# An antibody Fv against the UPF0235 protein ENJ11_10600

## The starting interface

The starting design was an antibody Fv that sat against its target, the Pseudomonadota UPF0235 protein ENJ11_10600, mainly through its heavy-chain loops. All structures and changes in binding described here came from computation, not experiment.

Target sequence: MKLQIKVIPSSSRDAFAGWLGETLKIKVKAPPEKGRANKAVIKFLEKALQLPKGSISIASGLTASRKTLEIDTHNSVELNEKLRDLTAEG

Starting design: VH: QVQLQQPGAELVKPGTSMKLSCKASGYTFAIHAMHWVKQRPGQGLEWIGMIRPIDLVTKYNENFKSKATLTVDKSSSTAYMQFSSLTSEDSAVYYCVRFLNRYRYGIRAAAYWGQGTTLTVSS VL: DIVLTQSPASLAVSLGQRATISCRASESLLSKGFNFLHWYQQKPGQPPKLLIFRASSLASGIPVRFSGSGSRTDFTLTINPVEADDVATYYCHQSLRLPFTFGSGTKLEIK

Folding the sequences together gives this model.
Amino acid sequence: MKLQIKVIPSSSRDAFAGWLGETLKIKVKAPPEKGRANKAVIKFLEKALQLPKGSISIASGLTASRKTLEIDTHNSVELNEKLRDLTAEG
Amino acid sequence: QVQLQQPGAELVKPGTSMKLSCKASGYTFAIHAMHWVKQRPGQGLEWIGMIRPIDLVTKYNENFKSKATLTVDKSSSTAYMQFSSLTSEDSAVYYCVRFLNRYRYGIRAAAYWGQGTTLTVSS
Amino acid sequence: DIVLTQSPASLAVSLGQRATISCRASESLLSKGFNFLHWYQQKPGQPPKLLIFRASSLASGIPVRFSGSGSRTDFTLTINPVEADDVATYYCHQSLRLPFTFGSGTKLEIK
Repeated sequence: MKLQIKVIPSSSRDAFAGWLGETLKIKVKAPPEKGRANKAVIKFLEKALQLPKGSISIASGLTASRKTLEIDTHNSVELNEKLRDLTAEG
Repeated sequence: QVQLQQPGAELVKPGTSMKLSCKASGYTFAIHAMHWVKQRPGQGLEWIGMIRPIDLVTKYNENFKSKATLTVDKSSSTAYMQFSSLTSEDSAVYYCVRFLNRYRYGIRAAAYWGQGTTLTVSS
Repeated sequence: DIVLTQSPASLAVSLGQRATISCRASESLLSKGFNFLHWYQQKPGQPPKLLIFRASSLASGIPVRFSGSGSRTDFTLTINPVEADDVATYYCHQSLRLPFTFGSGTKLEIK
């Protein structure tokens, strides 16, 4: 499954910050340097989606704030539904 | 089965602070928002706000921003609403509520309610 | 804020007859093919109980004599036939936009 995100590093907490079209904004406490924000985003998403460690990699945008993630799953429809429900305001 | 446990009644004096609790069971607490609703006799139902336990994001009805603070304790699966400086206007029944969400099917409805806490603020 | 106007405020209906309750929204509640309008029943000393979601979908365990209709801004809850157990206050609720809002309620009584 591919997921477009925008990473906002050096925030007060790790949090979902809403959707901009099909791009999910994600805040992380970690700074952008040395891949720390990338690691924090992956860890946060793996925890929130209840995925095994190593399920998520960066398909593009390794050094950019806007990234495409690759998520290893056998059911991308269900995972997307879980993500949308988790990030809903209700 | 989803259950939300609230104390039945609380009696407090004006000017004090108070923390109402809502203990959740029967679902994964961390991944579902908890909502709070106020009901005064004859004045209907008012949505206070919500908190997501996974990331602690809160949203408030503007009318309650200065009155209520929503928090959670994930280790005990308990949501809290804390009042600043209580007045007689805060006397009401307070419900914690979990929504049923199914994004693909357009479902977003308040399906699971606690029994409510009757808060009485009396001098 | 989206305002929900319920009518009537109270209603007295004979057993076996039809009760009709209206909810009007200040803005359309239709989004992506779904109406984010719901109906609740509340008896004294109890929390609200979900009856109808998405304007017309019956919640689990709710008798088929409860039905919902309408779209966009005009919605109706129908109880047919009315039974003694239906004595309660009924609320409409919108979940389209924050802050979520409720109608002022309709009290149903038996004549």

Binder residues and mutations carry the prefix H: or L: for the heavy or light chain, while target residues have none. Numbering is sequential along each chain and follows no antibody scheme.

In CDR-H2, H:Arg52 and H:Asp55 hydrogen-bonded to the backbone of Phe16, in a target strand. H:Ile31 of CDR-H1 rested on Leu86, and CDR-H3 lay along the same helix at Glu81, Arg84 and Asp85. Residues from both chains gathered around the terminal Glu89 and Gly90.

## The heavy-chain loops

The binder was changed by H:I31Y, and what followed was a predicted enhancement of binding. Isoleucine had met only Leu86, whereas tyrosine also lay against Lys82 and Gln50 and hydrogen-bonded to the latter. A longer side chain with a polar tip probably suited this partly polar patch. This mutant became the current lead.

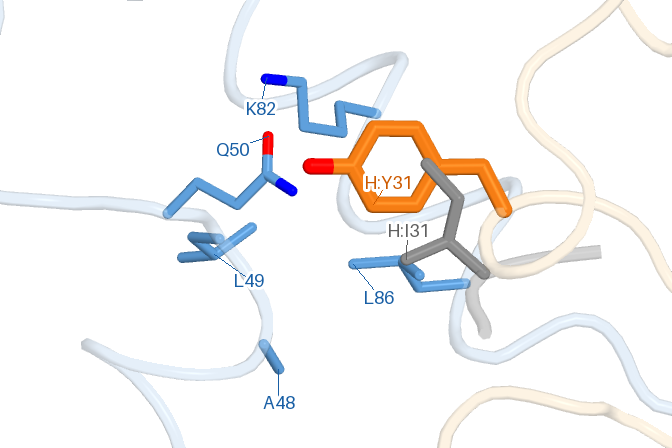
H:I31Y, with the old side chain in gray, the new one in orange, and target residues including Gln50, Lys82 and Leu86 in blue. In every panel, a dashed line is a polar contact in that particular model; the text goes by what most predictions agree on, which may be fewer bonds.

Carrying H:L56Y, the binder was predicted to bind like the current lead. Leucine and tyrosine both merely grazed Arg13, so the ring found little to engage, and leucine was kept.

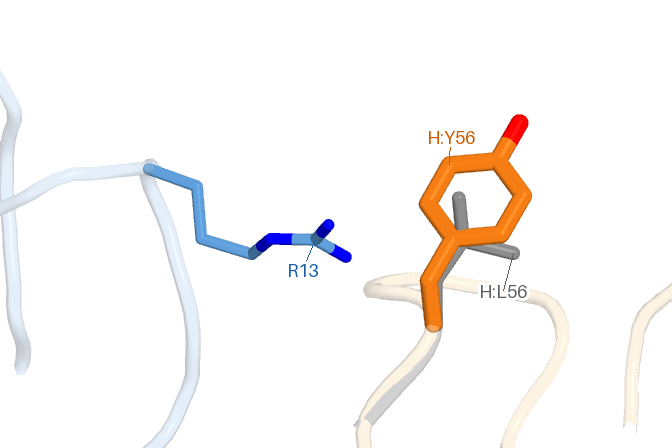
H:L56Y beside Arg13.

When H:Y103K was introduced, modelled binding weakened sharply. Tyrosine had rested against Arg84 and hydrogen-bonded to it. Lysine made a backbone hydrogen bond to Asp85 but brought a positive charge close to the arginine. The lost tyrosine contacts, compounded by repulsion, were the likely cause.

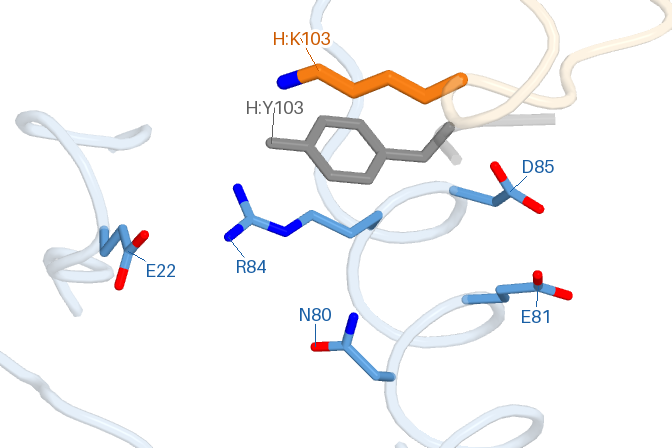
H:Y103K with Glu81, Arg84 and Asp85.

After the binder underwent H:Y31Q, its complex was expected to form more readily. Glutamine gave up the ring's contacts with Gln50 and Lys82, stayed against Leu86, and hydrogen-bonded to the backbone of Ala48. A well-placed neutral polar group apparently mattered more than bulk, and this mutant became the current lead.

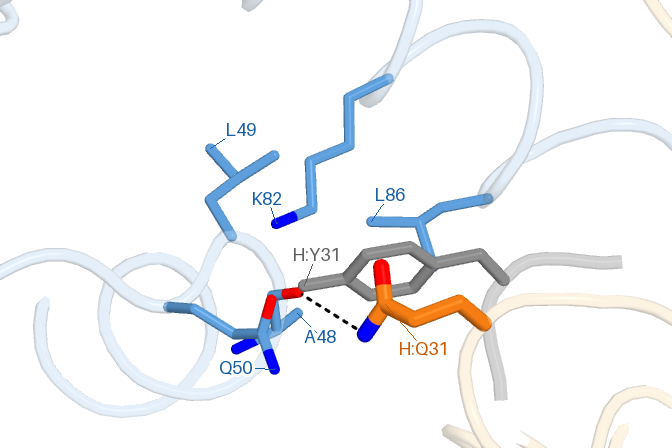
H:Y31Q with Ala48, Gln50, Lys82 and Leu86.

## The strand and the target's tail

Changing the binder by H:D55E and L:L98Y led to a severe predicted impairment. H:Asp55 had nestled against Ala15 and Phe44 while bonding to the Phe16 backbone, and L:Leu98 had touched Glu89. The mutant could not be placed reliably on the target. The longer acid may have fitted poorly, but the effects of the two mutations could not be separated.

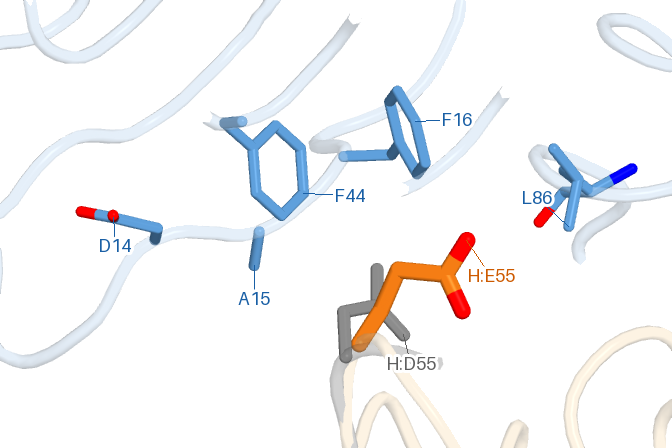
H:D55E near Ala15, Phe16 and Phe44, with the mutant laid onto the earlier design's pose.

With H:I107T, the binder's computed affinity matched that of the current lead. Neither side chain made lasting contact with the target, consistent with a position outside the interface, and isoleucine stayed.

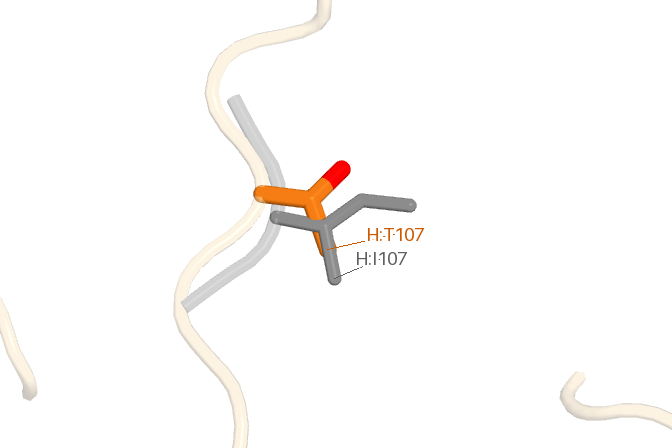
H:I107T, with no target residue close enough to be drawn.

Introducing H:R52G was predicted to weaken binding greatly. Arginine had hydrogen-bonded to the backbones of Phe16 and Thr87, linking the strand to the end of the helix. Glycine had no side chain to span that gap, which may explain why no dependable binding arrangement emerged.

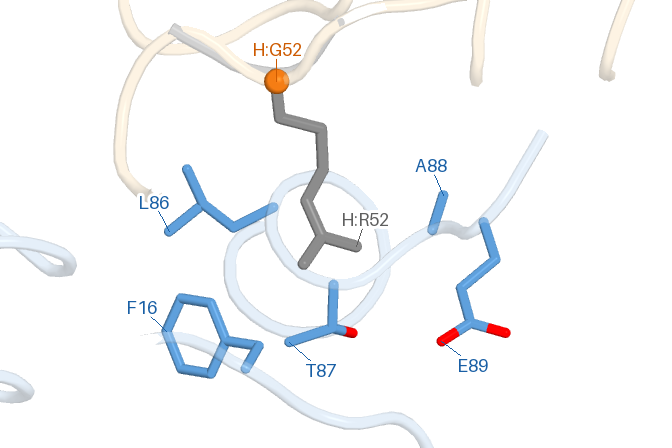
H:R52G near Phe16 and Thr87, with the mutant laid onto the earlier design's pose.

Once the binder underwent L:L98G, its complex was expected to form as readily as the current lead's. The leucine contact with Glu89 disappeared, and glycine only brushed Gly90. That contact seemed dispensable, although the mutation was not adopted.

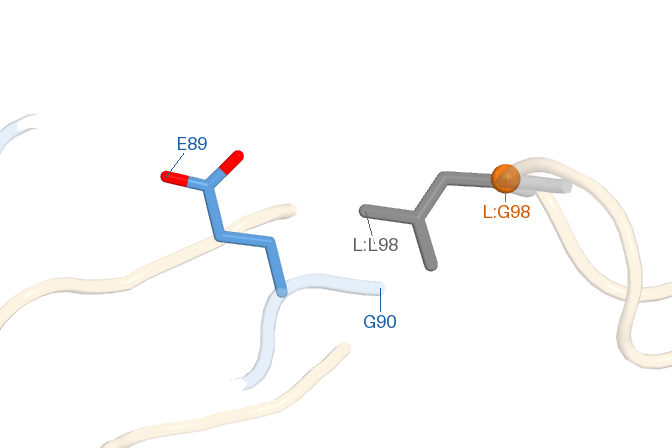
L:L98G with Glu89 and Gly90.

## CDR-H3 and its surroundings

The binder was next changed by H:A30T and H:R104Y, and predicted binding was enhanced. H:Thr30, like the alanine, scarcely reached Leu86. H:Arg104 had lain against Val77 and Glu81, whereas the tyrosine covered Asn80, Glu81 and Arg84 and hydrogen-bonded to Asn80. Nearby, H:Arg102 gained a salt bridge to Asp85. The contacts pointed toward the tyrosine, but neither mutation was tested alone. Both passed into the current lead.

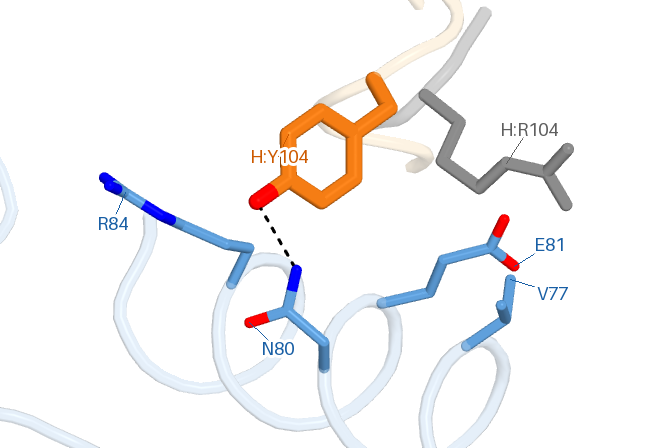
H:R104Y with Val77, Asn80, Glu81 and Arg84.

Carrying H:F99Y, the binder was modelled as binding about as well as the current lead. Phenylalanine had sat against Gly90, while tyrosine only skimmed it and formed no hydrogen bond to the target. Phenylalanine was retained.

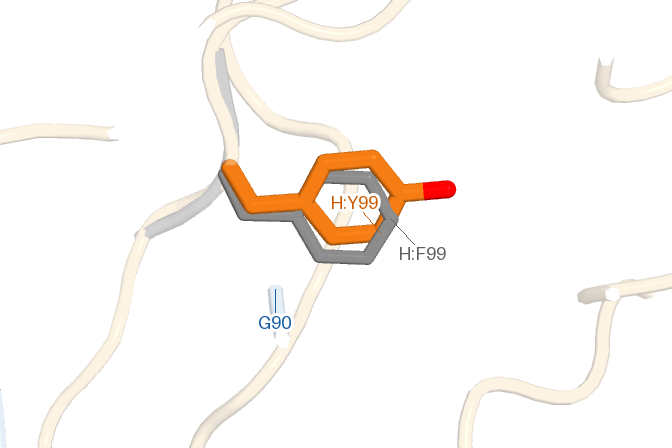
H:F99Y beside Gly90.

When H:N101P and L:F100P were introduced together, predicted binding fell steeply. H:Asn101 had hydrogen-bonded to the Gly90 backbone, and L:Phe100 had pressed on the same residue. H:Pro101 hardly touched Asp85, and L:Pro100 had no persistent partner. Proline also constrains the backbone, so either loop might have been distorted.

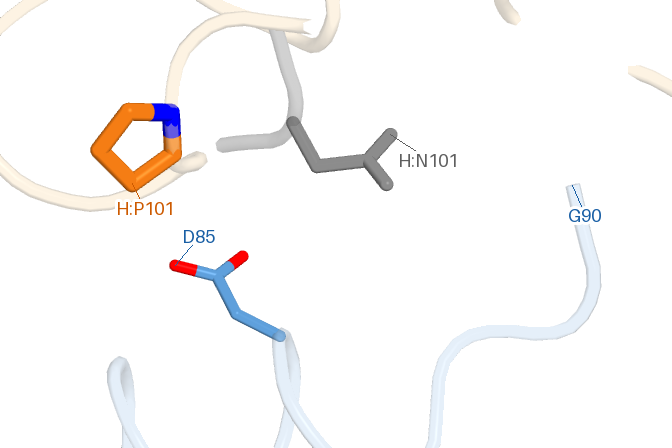
H:N101P with Asp85 and Gly90.

After the binder underwent H:D55R and H:Y103W, its complex was expected to form far less readily. The pair replaced both the small acid at Phe16 and the tyrosine hydroxyl at Arg84, and the mutant's position on the target became uncertain. Either bulkier residue could have been responsible.

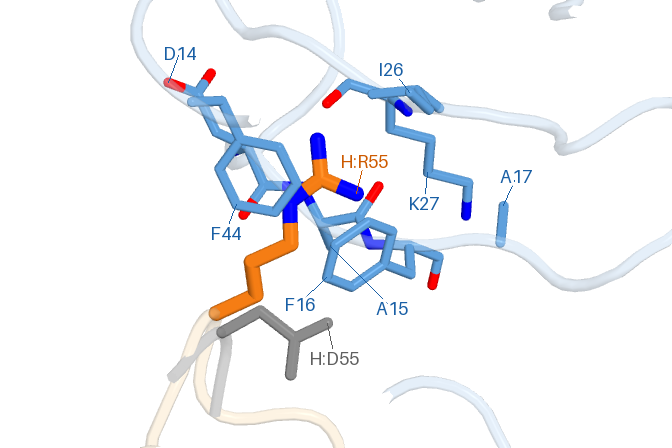
H:D55R near Ala15, Phe16 and Phe44, with the mutant laid onto the earlier design's pose.

Changing the binder by H:H35K had no net effect on predicted binding. Lysine kept the histidine's contact with Gly90 and added a hydrogen bond to its backbone, but H:Arg102 lost its salt bridges to Glu81 and Asp85. These shifts may have cancelled out, and histidine remained.

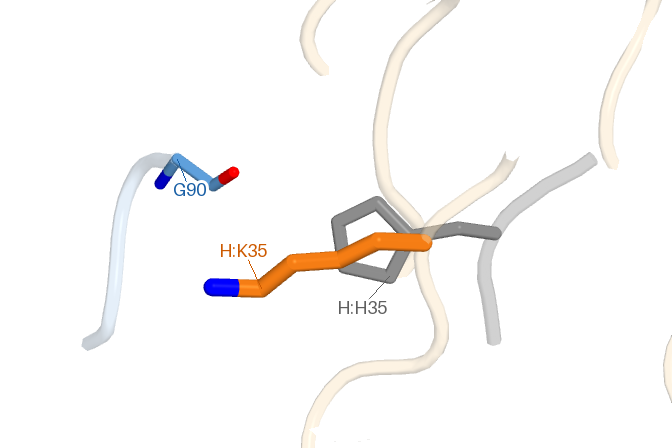
H:H35K beside Gly90.

## Contacts along the strand and helices

Carrying H:D55G, the binder was predicted to bind worse than the current lead. Glycine only glanced off Arg13, Asp14 and Ala15, without the aspartate's packing or its hydrogen bond to Phe16. H:Arg52 also lost its bond to Phe16, suggesting that the aspartate helped to hold this loop against the strand.

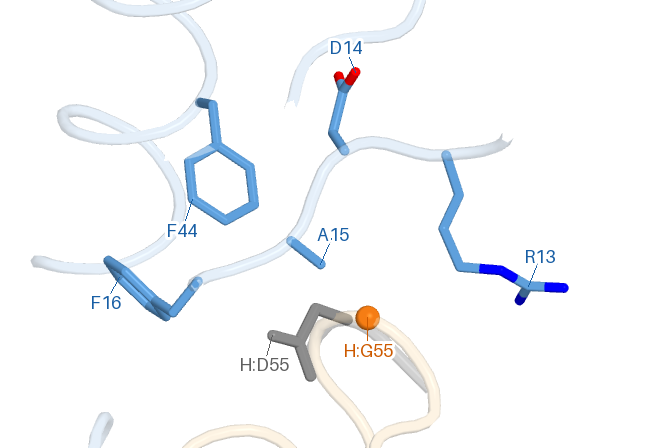
H:D55G with Arg13, Asp14, Ala15, Phe16 and Phe44.

With H:Y103M and H:R108W introduced, computed binding weakened drastically. Methionine lost the tyrosine's hold on Arg84 and Asp85 and only just reached Glu81, while tryptophan failed to maintain the arginine's contact with Gly90. The result agreed with a need for H:Tyr103, though the tryptophan may have contributed.

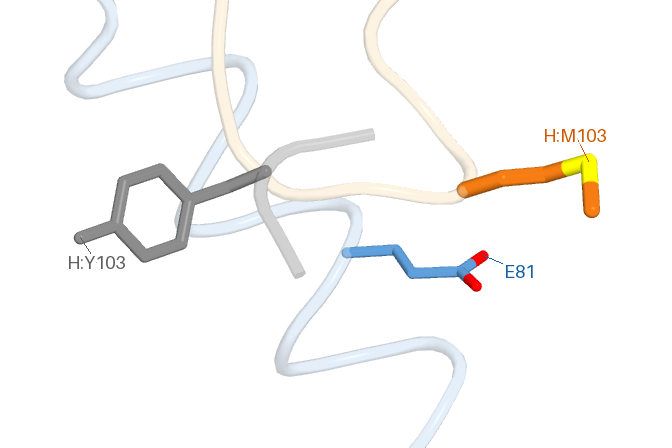
H:Y103M near Glu81, with the old binder laid onto the new pose.

When the binder underwent H:Q31K, its complex was expected to form less readily. Glutamine had bonded to the Ala48 backbone and leaned on Gln50. Lysine did neither, making only marginal contact with Lys82, Asp85 and Leu86. Polarity alone seemed insufficient without a hydrogen bond to this patch.

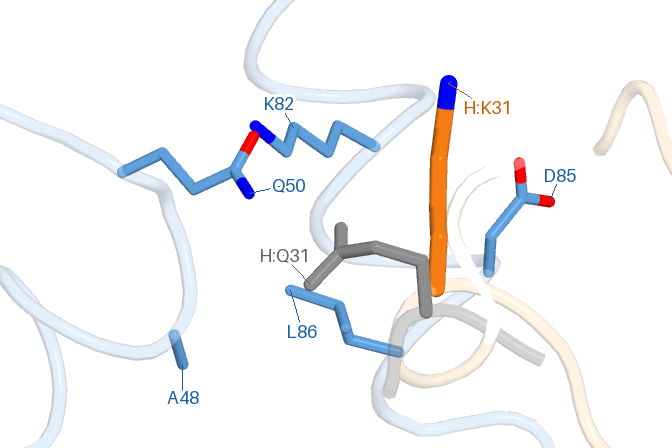
H:Q31K with Ala48, Gln50, Lys82, Asp85 and Leu86.

The binder was changed by H:R108Y, with no net effect on modelled binding. Tyrosine lay against Gly90 as arginine had, implying that a positive charge was not essential here. The current lead was kept.

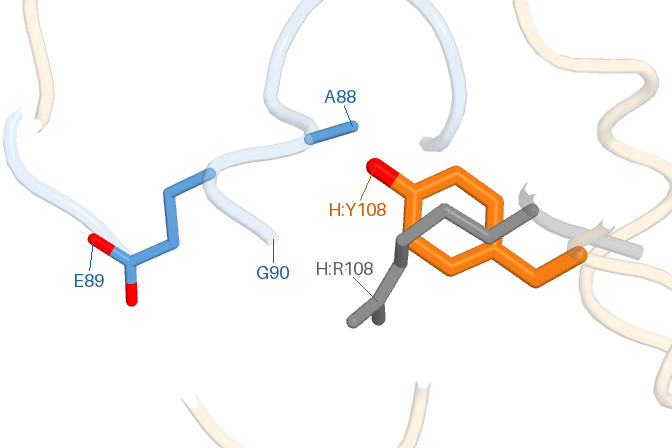
H:R108Y with Ala88, Glu89 and Gly90.

Carrying H:F99W and H:Y103D, the binder was predicted to bind worse than the current lead. The former contacts with Gly90, Arg84 and Asp85 were lost, and neither new residue engaged the target consistently. Aspartate formed no salt bridge with Arg84 despite its opposite charge, perhaps because it was too short. The loss could not be assigned to either mutation alone.

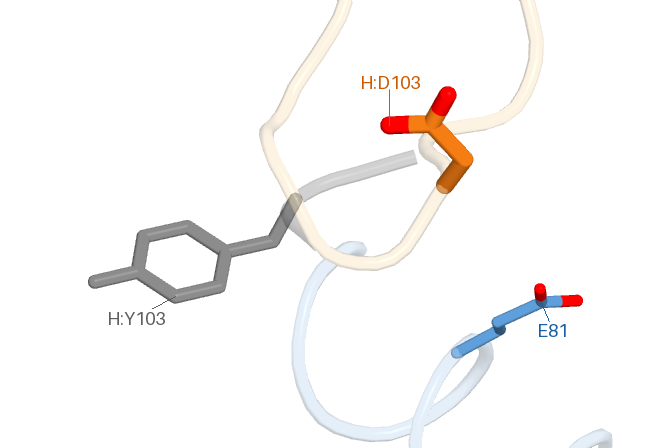
H:Y103D near Glu81, with the old binder laid onto the new pose.

## The final design and the target's preferences

The best design overall carried H:A30T, H:I31Q and H:R104Y. It was predicted to bind far better than the starting design, and its interface was modelled with confidence.

Final design: VH: QVQLQQPGAELVKPGTSMKLSCKASGYTFTQHAMHWVKQRPGQGLEWIGMIRPIDLVTKYNENFKSKATLTVDKSSSTAYMQFSSLTSEDSAVYYCVRFLNRYYYGIRAAAYWGQGTTLTVSS VL: DIVLTQSPASLAVSLGQRATISCRASESLLSKGFNFLHWYQQKPGQPPKLLIFRASSLASGIPVRFSGSGSRTDFTLTINPVEADDVATYYCHQSLRLPFTFGSGTKLEIK

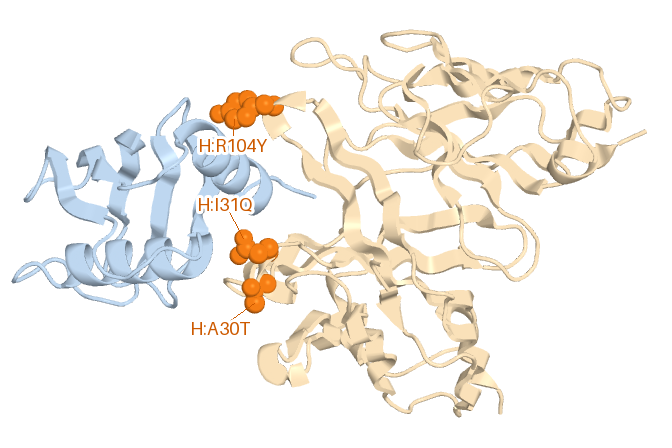
The whole final complex, with the target in pale blue, the binder in pale orange, and side chains that differ from the start as orange spheres.

At the strand, the predictions favored the long hydrogen-bond donor H:Arg52 and the short acid H:Asp55, both addressing the Phe16 backbone. Near Ala48 and Gln50, they favored a neutral hydrogen-bonding residue at H:31, with glutamine ahead of tyrosine. Along the helix from Asn80 to Asp85, they favored tyrosines that could both pack and hydrogen-bond at H:103 and, less certainly, H:104, beside an H:Arg102 paired with Glu81 and Asp85.

The periphery and the contacts with the target's tail were more permissive, with single mutations at H:35, H:56, H:99, H:107, H:108 and L:98 leaving predicted binding about the same. The predictions argued against glycine at H:52 or H:55 and lysine at H:31 or H:103. Larger residues at H:55, other replacements for H:Tyr103, and prolines at H:101 and L:100 also appeared best avoided, although that evidence came only from double mutants.